# Shaping a minibinder against MxaH

The target is the MxaH protein from Hyphomicrobiales, possibly a single domain of it: MNTSPSSLARLALSAALALALAGCPGESEPEKRERVTAPESDAIARKTWLQPTDSTDPDVWLASRDAGADVPANAPAAKDWHGVLDEADDRFGETSRMIANRAVQLETMLGEIGIRETAREIIADFSTLAGKGSRAGFSDLCQHYYNLRTQGLDRTAALAALADEPALKSGKPTP

The starting design is a 67-residue minibinder: DLLDFIEDLFRRFPPRRYYRRFKYLREGLKNNGATAKTVKEFLRFMNRDDDDSQEIVKEIKDYLRRQ

A model of the two together, with the target as the first chain:
């Protein structure tokens, strides 16, 4: 990991950088900064899908995505996500891995059409629609929500339309 | 046309396991237009986890290539 701490590039340009700066003499080394940080990995954070054989916990994955860098399993953010996924698991028929996968997929697809909604917001919103123990179909809700948003419904209207969804009653037959 | 193909697929390839996914694919295409682009976007929801769903996606993609 590289870092260049010093504020060498003091944008002395800041003020009266006049022109005379013909760019001549660089102040000492401003641009060759090495960033010195603890080793940071983002391999987990960059995942776009957890395969069935991937041993990464979904809560760690989602927390790492939020941070933009891999977080340890005992991080407060991972524990918070664990609670969110436990609440969703009580309501949906999919595993937590698939709930996380579909929420991230939907977030990505919504972003591609200019809609900014996070996986956390998606899971929270759909969890308000599904009753505990109902084993509702999370993946079906994701597809229907995307359909509605591409038709021009805003978030509130789309969620209201989902409230009558058969997927909320039971995920059977599933997936 | 593409919607007719999807309807025939529902009839010949029993989608009991994926009934809602086929239903939402069909609805999305009716509302947004059935083009290669929109079909590929909606097929991303079919799934990534099992061979039957991948075969369904493959059949639809093969149809699109033949058009």
């Amino acid at each position: 990991m590289n870092t260049s701490p010093s504020s060498l590039a003091r944008l002395a340009l800041s003020a009266a950088l006049a022109l005379a700066l013909a760019g001549c003499p660089g102040e000492s080394e401003p641009e060759k900064r090495e960033r010195v940080t603890a080793p940071e990995s983002d391999a987990i954070a960059r995942k776009t899908w957890l395969q069935p054989t991937d041993s990464t916990d979904p809560d760690v994955w989602l927390a790492s995505r939020d941070a933009g860098a891999d977080v340890p399993a005992n991080a407060p953010a991972a524990k918070d996500w664990h609670g969110v996924l436990d609440e969703a698991d009580d309501r949906f028929g999919e595993t937590s891995r698939m709930i996380a996968n579909r929420a991230v997929q939907l977030e990505t697809m919504l972003g591609e059409i200019g809609i900014r909604e996070t996986a956390r917001e998606i899971i929270a919103d759909f969890s308000t629609l599904a009753g505990k123990g109902s084993r509702a179909g999370f993946s079906d809700l994701c597809q229907h929500y995307y359909n509605l948003r591409t038709q021009g419904l805003d978030r509130t209207a789309a969620l209201a339309a989902l409230a009558d969804e058969p997927a909320l009653k039971s995920g059977k037959p599933t997936p | 046309d593409l919607l007719d193909f999807i309807e025939d697929l529902f009839r010949r390839f029993p989608p009991r396991r994926y009934y809602r996914r086929f239903k939402y694919l069909r609805e999305g295409l009716k509302n947004n237009g059935a083009t290669a682009k929109t079909v590929k976007e909606f097929l991303r929801f079919m799934n990534r986890d099992d061979d039957d769903s991948q075969e369904i996606v493959k059949e639809i993609k093969d149809y699109l290539r033949r058009q």

The target's site is mostly helical, with nonpolar Met109 and Tyr146 among polar and charged residues such as Arg102, Asp140 and Gln143. Loops add Trp49 and Pro52. The binder meets it with helix 2, helix 3 and the following loop.

All structures and binding effects here are computer predictions, not laboratory measurements. Every replacement is in the binder, and each mutant is built from, and compared with, the best design so far.

## Helix 3 and its neighbours

Binder Phe45 lies against target Met109, Cys142, Gln143 and Tyr146, with a backbone hydrogen bond to Arg102, while loop residue Arg48 rests on target Trp49. How does Phe45→Ile with Arg48→Ala look for binding?

Poor; predicted binding deteriorates, and no reliable bound arrangement emerges. Branched isoleucine may fit badly where a flat ring sat, though either replacement could be responsible.

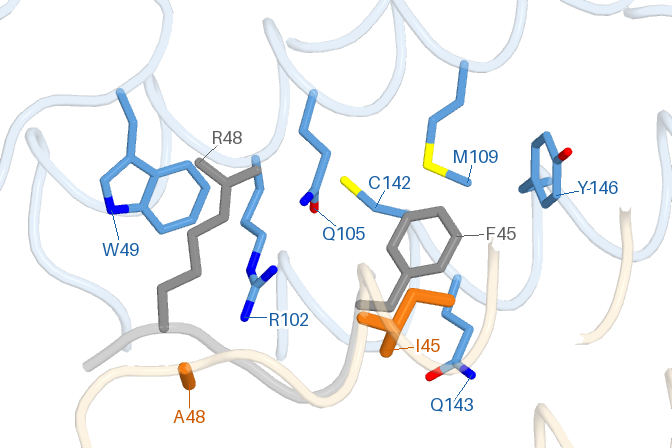
Phe45→Ile and Arg48→Ala on the earlier pose near target Trp49, Met109 and Tyr146, with old side chains gray, new ones orange and target residues blue. Each close-up shows one of several predicted models, with close polar atoms joined by dashes; a bond that most other predictions lack is treated as absent in the text.

Binder Arg21 forms a salt bridge with target Asp140 but sits near the like-charged Arg102. Binder Asp49 pairs with target Arg97 and touches Pro52. Is binding gained or reduced with Arg21→Leu and Asp49→Phe?

Reduced, by prediction, and the binder's placement becomes uncertain. Neither new side chain can form a salt bridge, which may outweigh any relief from repulsion.

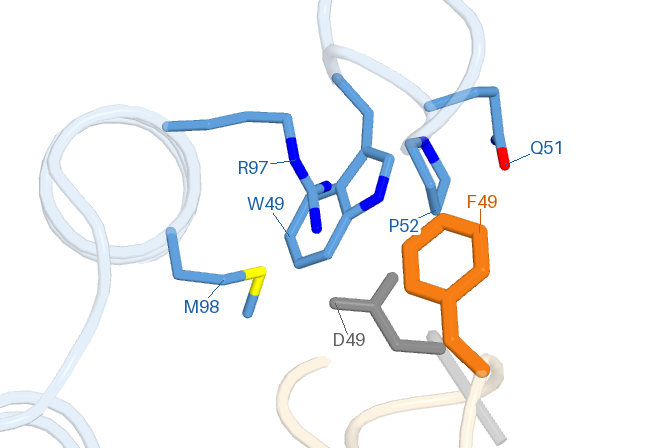
Asp49→Phe on the earlier pose, near target Pro52 and Arg97.

Is Phe45→His alone, changing the ring that contacts target Met109 and Tyr146, expected to weaken binding?

Yes, weaker binding is predicted, with no dependable docking. Histidine is aromatic but smaller and more polar, so it probably suits this largely nonpolar patch less well.

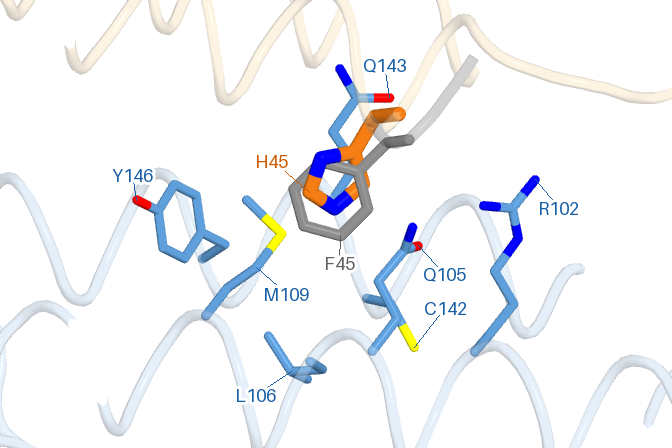
Phe45→His on the earlier pose, among target Met109, Cys142 and Tyr146.

Binder Leu25, in helix 2, only grazes target Gln143. How does Leu25→Thr look when combined with Phe45→His at the Met109 patch?

Poor again; computed binding falls and the complex is ill-defined. Histidine already does this alone, so little can be said about threonine.

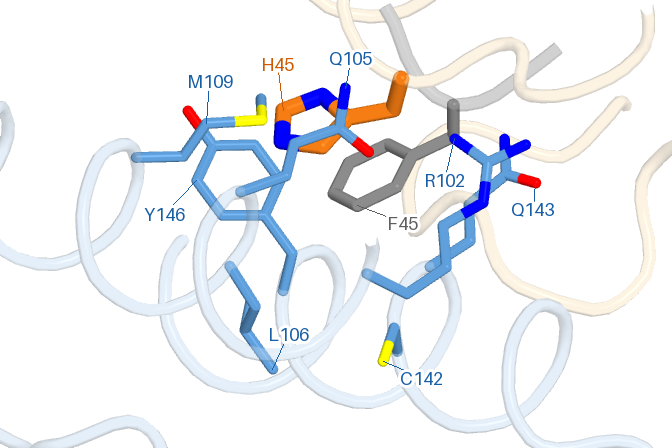
Phe45→His from this double mutant on the earlier pose, near target Met109 and Tyr146.

Binder Arg44 lies along target Met109, pairs with Glu112 and hydrogen-bonds through its backbone to Arg102 and Gln105. Is binding gained or reduced with Arg44→Ser plus Leu25→Arg beside target Gln143?

Reduced, as modelled, without a trustworthy placement. Serine is too short to reach Glu112, and arginine puts charge at a formerly nonpolar position. Either could matter.

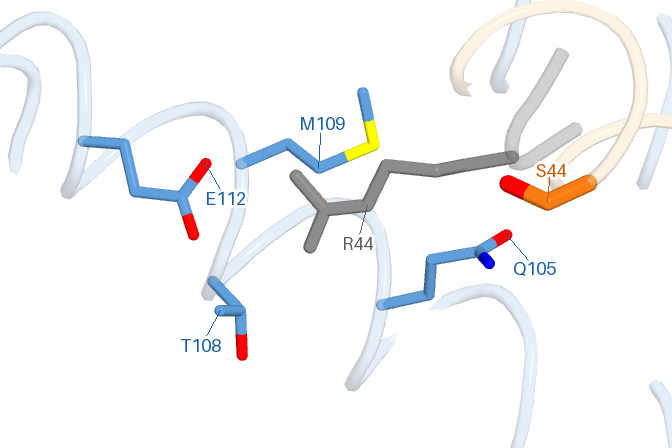
Arg44→Ser on the earlier pose, near target Met109 and Glu112.

## Helix 2 and the adjoining helix 1

Is the mutant with Leu25→Ala alone, trimming the side chain that brushes target Gln143, predicted to bind less well?

Yes, weaker binding is expected, and no convincing complex forms. So light a contact does not explain this; leucine may instead support the binder's own fold. The starting design remains the best design so far.

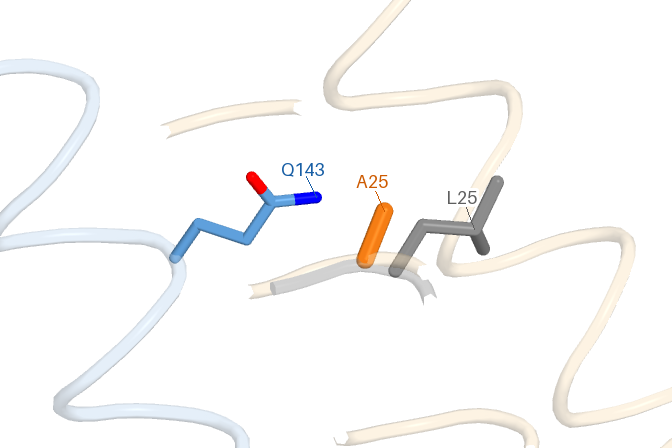
Leu25→Ala beside target Gln143.

Binder Arg20 touches target Asp140, Pro166 and Ala167 and hydrogen-bonds to the Pro166 backbone. Arg21 pairs with Asp140, close to target Arg102. How does Arg20→Tyr with Arg21→Lys look?

Promising: predicted binding improves, and both are kept. Tyr20 loses the hydrogen bond but extends its packing to target Pro173. Lys21 retains the salt bridge, adds a backbone hydrogen bond to Gln143 and no longer crowds Arg102, so reduced repulsion may contribute. Elsewhere, binder Asn32 trades its bond to target Thr150 for bonds to Asn147 and Gln151, and Arg48 leaves target Trp49.

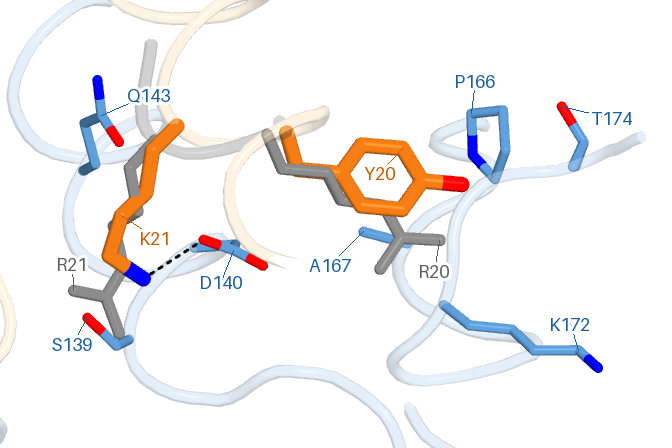
Arg20→Tyr and Arg21→Lys near target Asp140, Gln143, Pro166 and Ala167.

Binder Leu9, in helix 1, and Tyr18, in helix 2, have no lasting contact with the target. Is binding gained or reduced with Leu9→Ile and Tyr18→Phe?

Neither; the prediction is about unchanged, and the pair is not kept. These conservative replacements also stay clear of the target, which probably explains their neutrality.

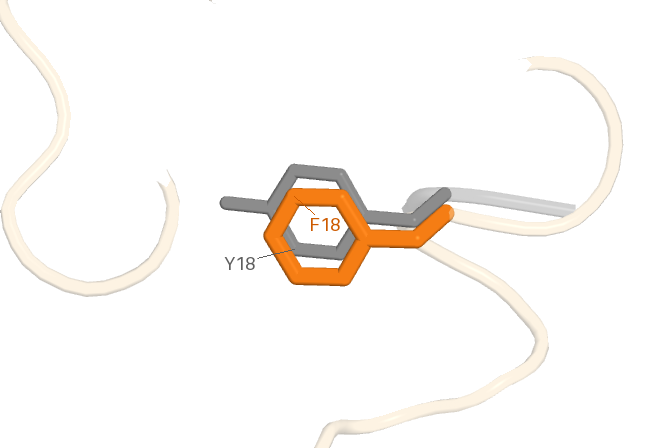
Tyr18→Phe, with no target residue close enough to draw.

Binder Gly28 hardly reaches target Asn147. Is the Gly28→Ala mutant expected to bind less well?

No; much better binding is predicted, and this becomes the best design so far. The added methyl group settles against Asn147. It plausibly fills a small gap, and alanine also stabilizes helices better than glycine.

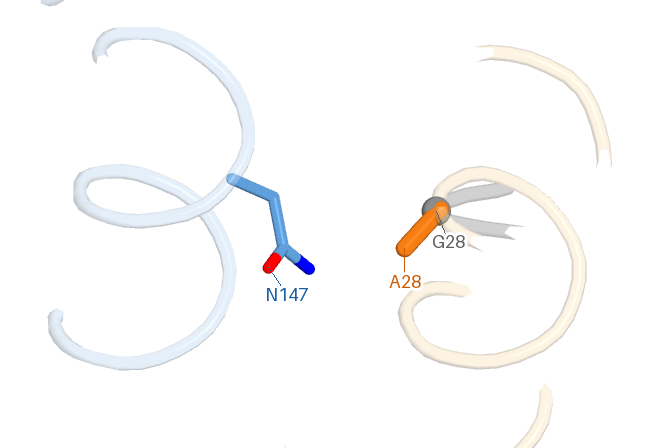
Gly28→Ala beside target Asn147.

## Across both interface helices and the loop

Binder Glu41 now touches target Met109 and hydrogen-bonds to Tyr146, while Phe42 leans on Gln143. How does Glu41→Lys with Phe42→Val look?

Very poor; predicted binding deteriorates sharply, leaving no credible docked structure. Lysine cannot accept a hydrogen bond from tyrosine, and valine offers much less packing surface. Their effects cannot be separated here.

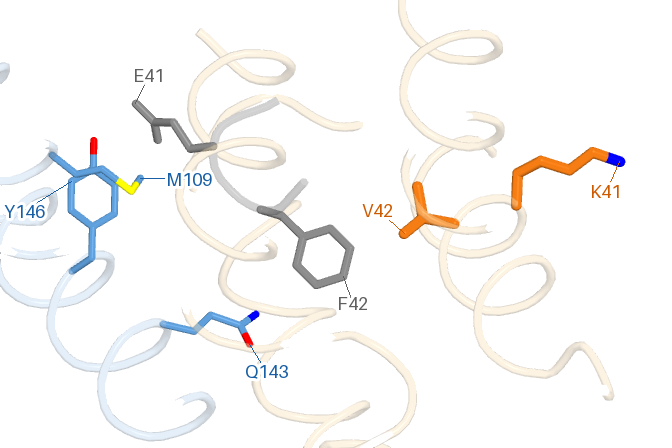
Glu41→Lys and Phe42→Val on the earlier pose, near target Met109, Gln143 and Tyr146.

Binder Glu27 just skims target His144, and Arg48 now lacks a stable partner. Is binding gained or reduced with Glu27→Met and Arg48→Pro?

Gained, by prediction, and both carry forward. Met27 lies against His144 and Pro48 against target Trp49, while binder Asp49 regains contact with target Pro52 and Arg97. Binder Tyr20 loses Pro173, and Tyr24 its backbone bond to Asn147. Methionine and proline both pack well on aromatic rings, and proline may stiffen the loop, so either could help.

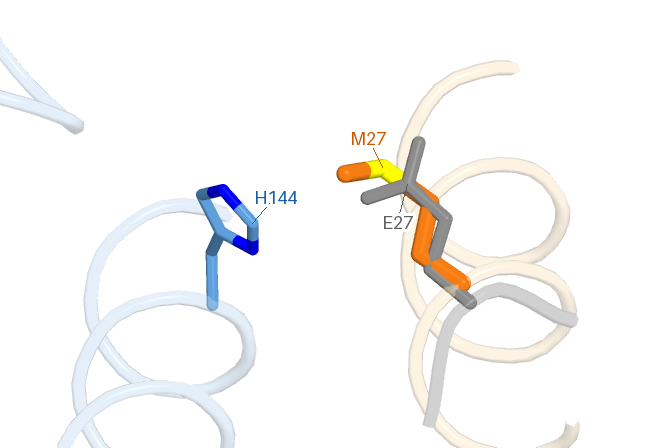
Glu27→Met beside target His144.

Binder Tyr20 now touches target Asp140 and Ala167, bonding to the latter's backbone. Lys21 engages Asp140 and Gln143. Is the mutant with Tyr20→Arg and Lys21→Arg, restoring the starting pair, expected to bind less well?

Yes, weaker binding is predicted. Arg20 keeps the packing but loses the hydrogen bond. Arg21 keeps the salt bridge and adds a bond to Gln143, yet again approaches target Arg102. Repulsion is a plausible cost, although position 20 changes too.

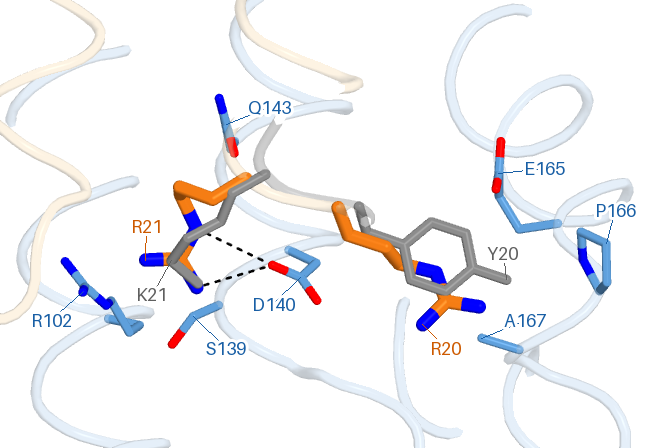
Tyr20→Arg and Lys21→Arg near target Arg102, Asp140, Gln143 and Ala167.

With Tyr20 still against target Asp140 and Ala167, and binder Asp49 against Pro52 and Arg97, how does Tyr20→Asn with Asp49→Tyr look?

Promising: modelled binding improves, giving a new best design so far. Asn20 keeps the packing and hydrogen-bonds to Asp140 instead of Ala167. Tyr49 gives up the salt bridge but stays on Pro52 and hydrogen-bonds to target Trp49 and Gln51. Binder Tyr24 also reaches Ala167. The new bonds may explain the gain, though neither replacement is tested alone.

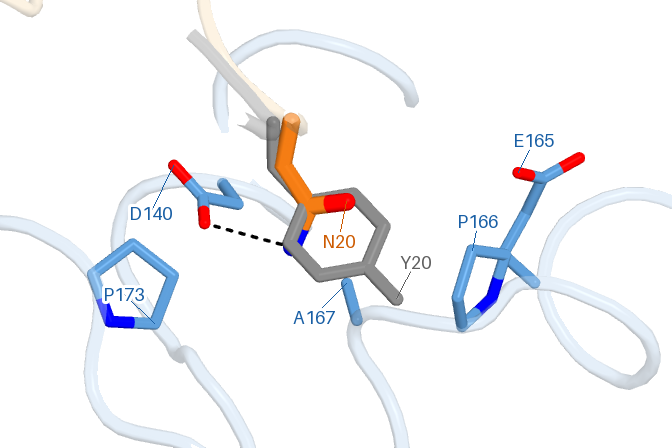
Tyr20→Asn near target Asp140 and Ala167.

## Around target Tyr146 and Glu165

Binder Phe45 still sits against target Met109, Cys142, Gln143 and Tyr146. Is binding gained or reduced with Phe45→Leu?

Greatly reduced, according to the prediction, with no well-defined binding position. Leucine is nonpolar, so hydrophobicity alone seems insufficient. Together with the histidine result, this suggests a need for phenylalanine's broad, nonpolar ring.

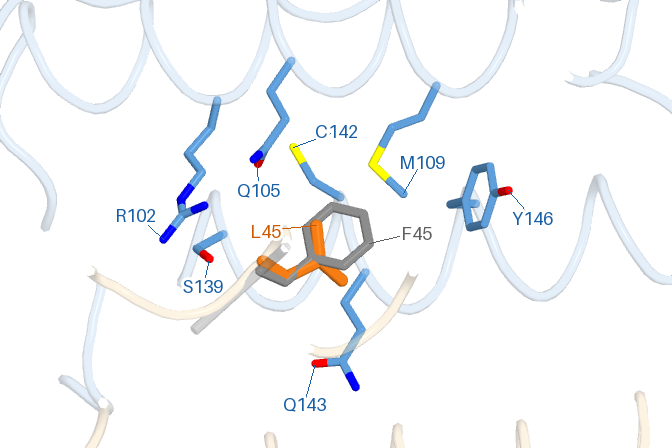
Phe45→Leu on the earlier pose, among target Met109, Cys142 and Tyr146.

Binder Glu41 touches and hydrogen-bonds to target Tyr146. Is the Glu41→Asn mutant predicted to bind less well?

No, comparable binding is expected, and Glu41 stays. Asn41 preserves the bond and also touches Met109, while binder Tyr24 and Pro48 slip off target Ala167 and Trp49, respectively. Hydrogen bonding seems more important here than negative charge.

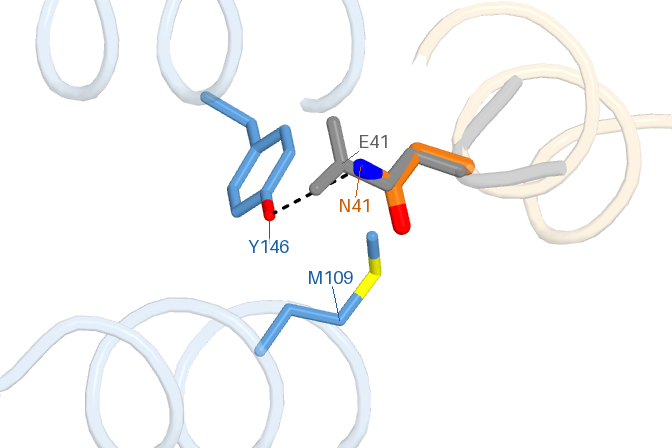
Glu41→Asn near target Met109 and Tyr146.

Binder Lys23 forms a salt bridge with target Glu165, whereas Asp62, in helix 4, makes no consistent contact. How does Lys23→Arg with Asp62→Glu look?

Unremarkable, with predicted binding about unchanged, so neither is kept. Arg23 maintains the bridge and Glu62 stays off the interface, although binder Tyr24 loses Ala167. Preserving both charges probably leaves little to change.

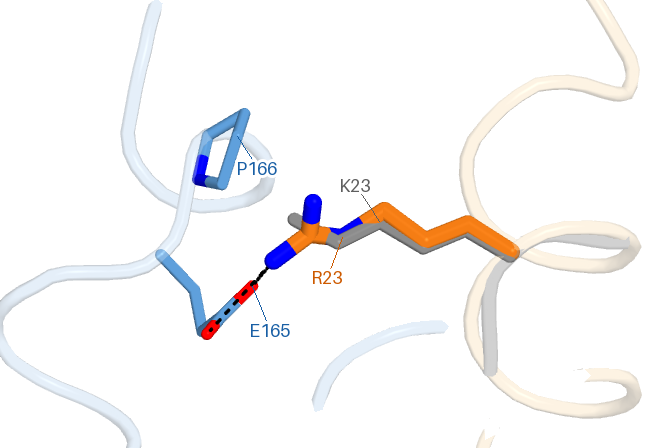
Lys23→Arg near target Glu165 and Pro166.

## What does MxaH want from a binder?

The best design overall carries Arg20→Asn, Arg21→Lys, Glu27→Met, Gly28→Ala, Arg48→Pro and Asp49→Tyr. Its interface is modelled with confidence, and it is predicted to bind far better than the starting design.

Its sequence is: DLLDFIEDLFRRFPPRRYYNKFKYLRMALKNNGATAKTVKEFLRFMNPYDDDSQEIVKEIKDYLRRQ

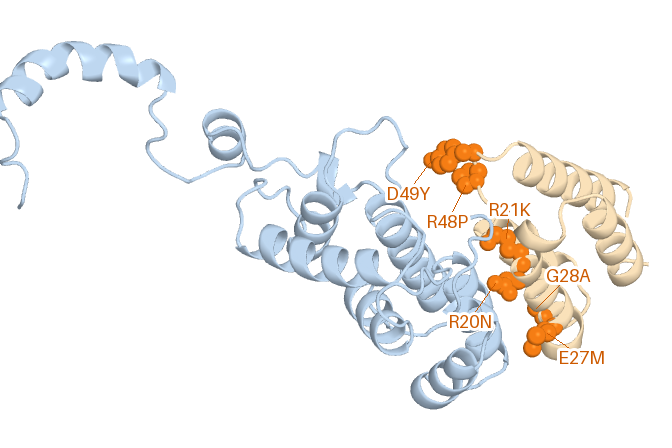
The final complex, with the target pale blue, the binder pale orange and side chains that differ from the start as orange spheres.

On binder helix 3, the predictions favor phenylalanine at 45 against target Met109 and Tyr146, and a hydrogen-bonding residue such as glutamate or asparagine at 41. Phe42 and Arg44 are worth retaining, though each is changed only in a pair.

On helix 2, they favor alanine at 28 against target Asn147, the clearest single gain, and leucine at 25. Lysine or arginine at 23 suits target Glu165. Binder Tyr24, never replaced, spans target Asp140, Gln143, His144 and Glu165. Paired replacements support Asn20 and Lys21 facing Asp140, Met27 on His144, and loop residues Pro48 and Tyr49 against the target's Trp49 loop.

The predictions argue against smaller or more polar side chains at 45, trimming Leu25, leaving glycine at 28, and arginines at both 20 and 21, where the latter approaches the target's positive Arg102.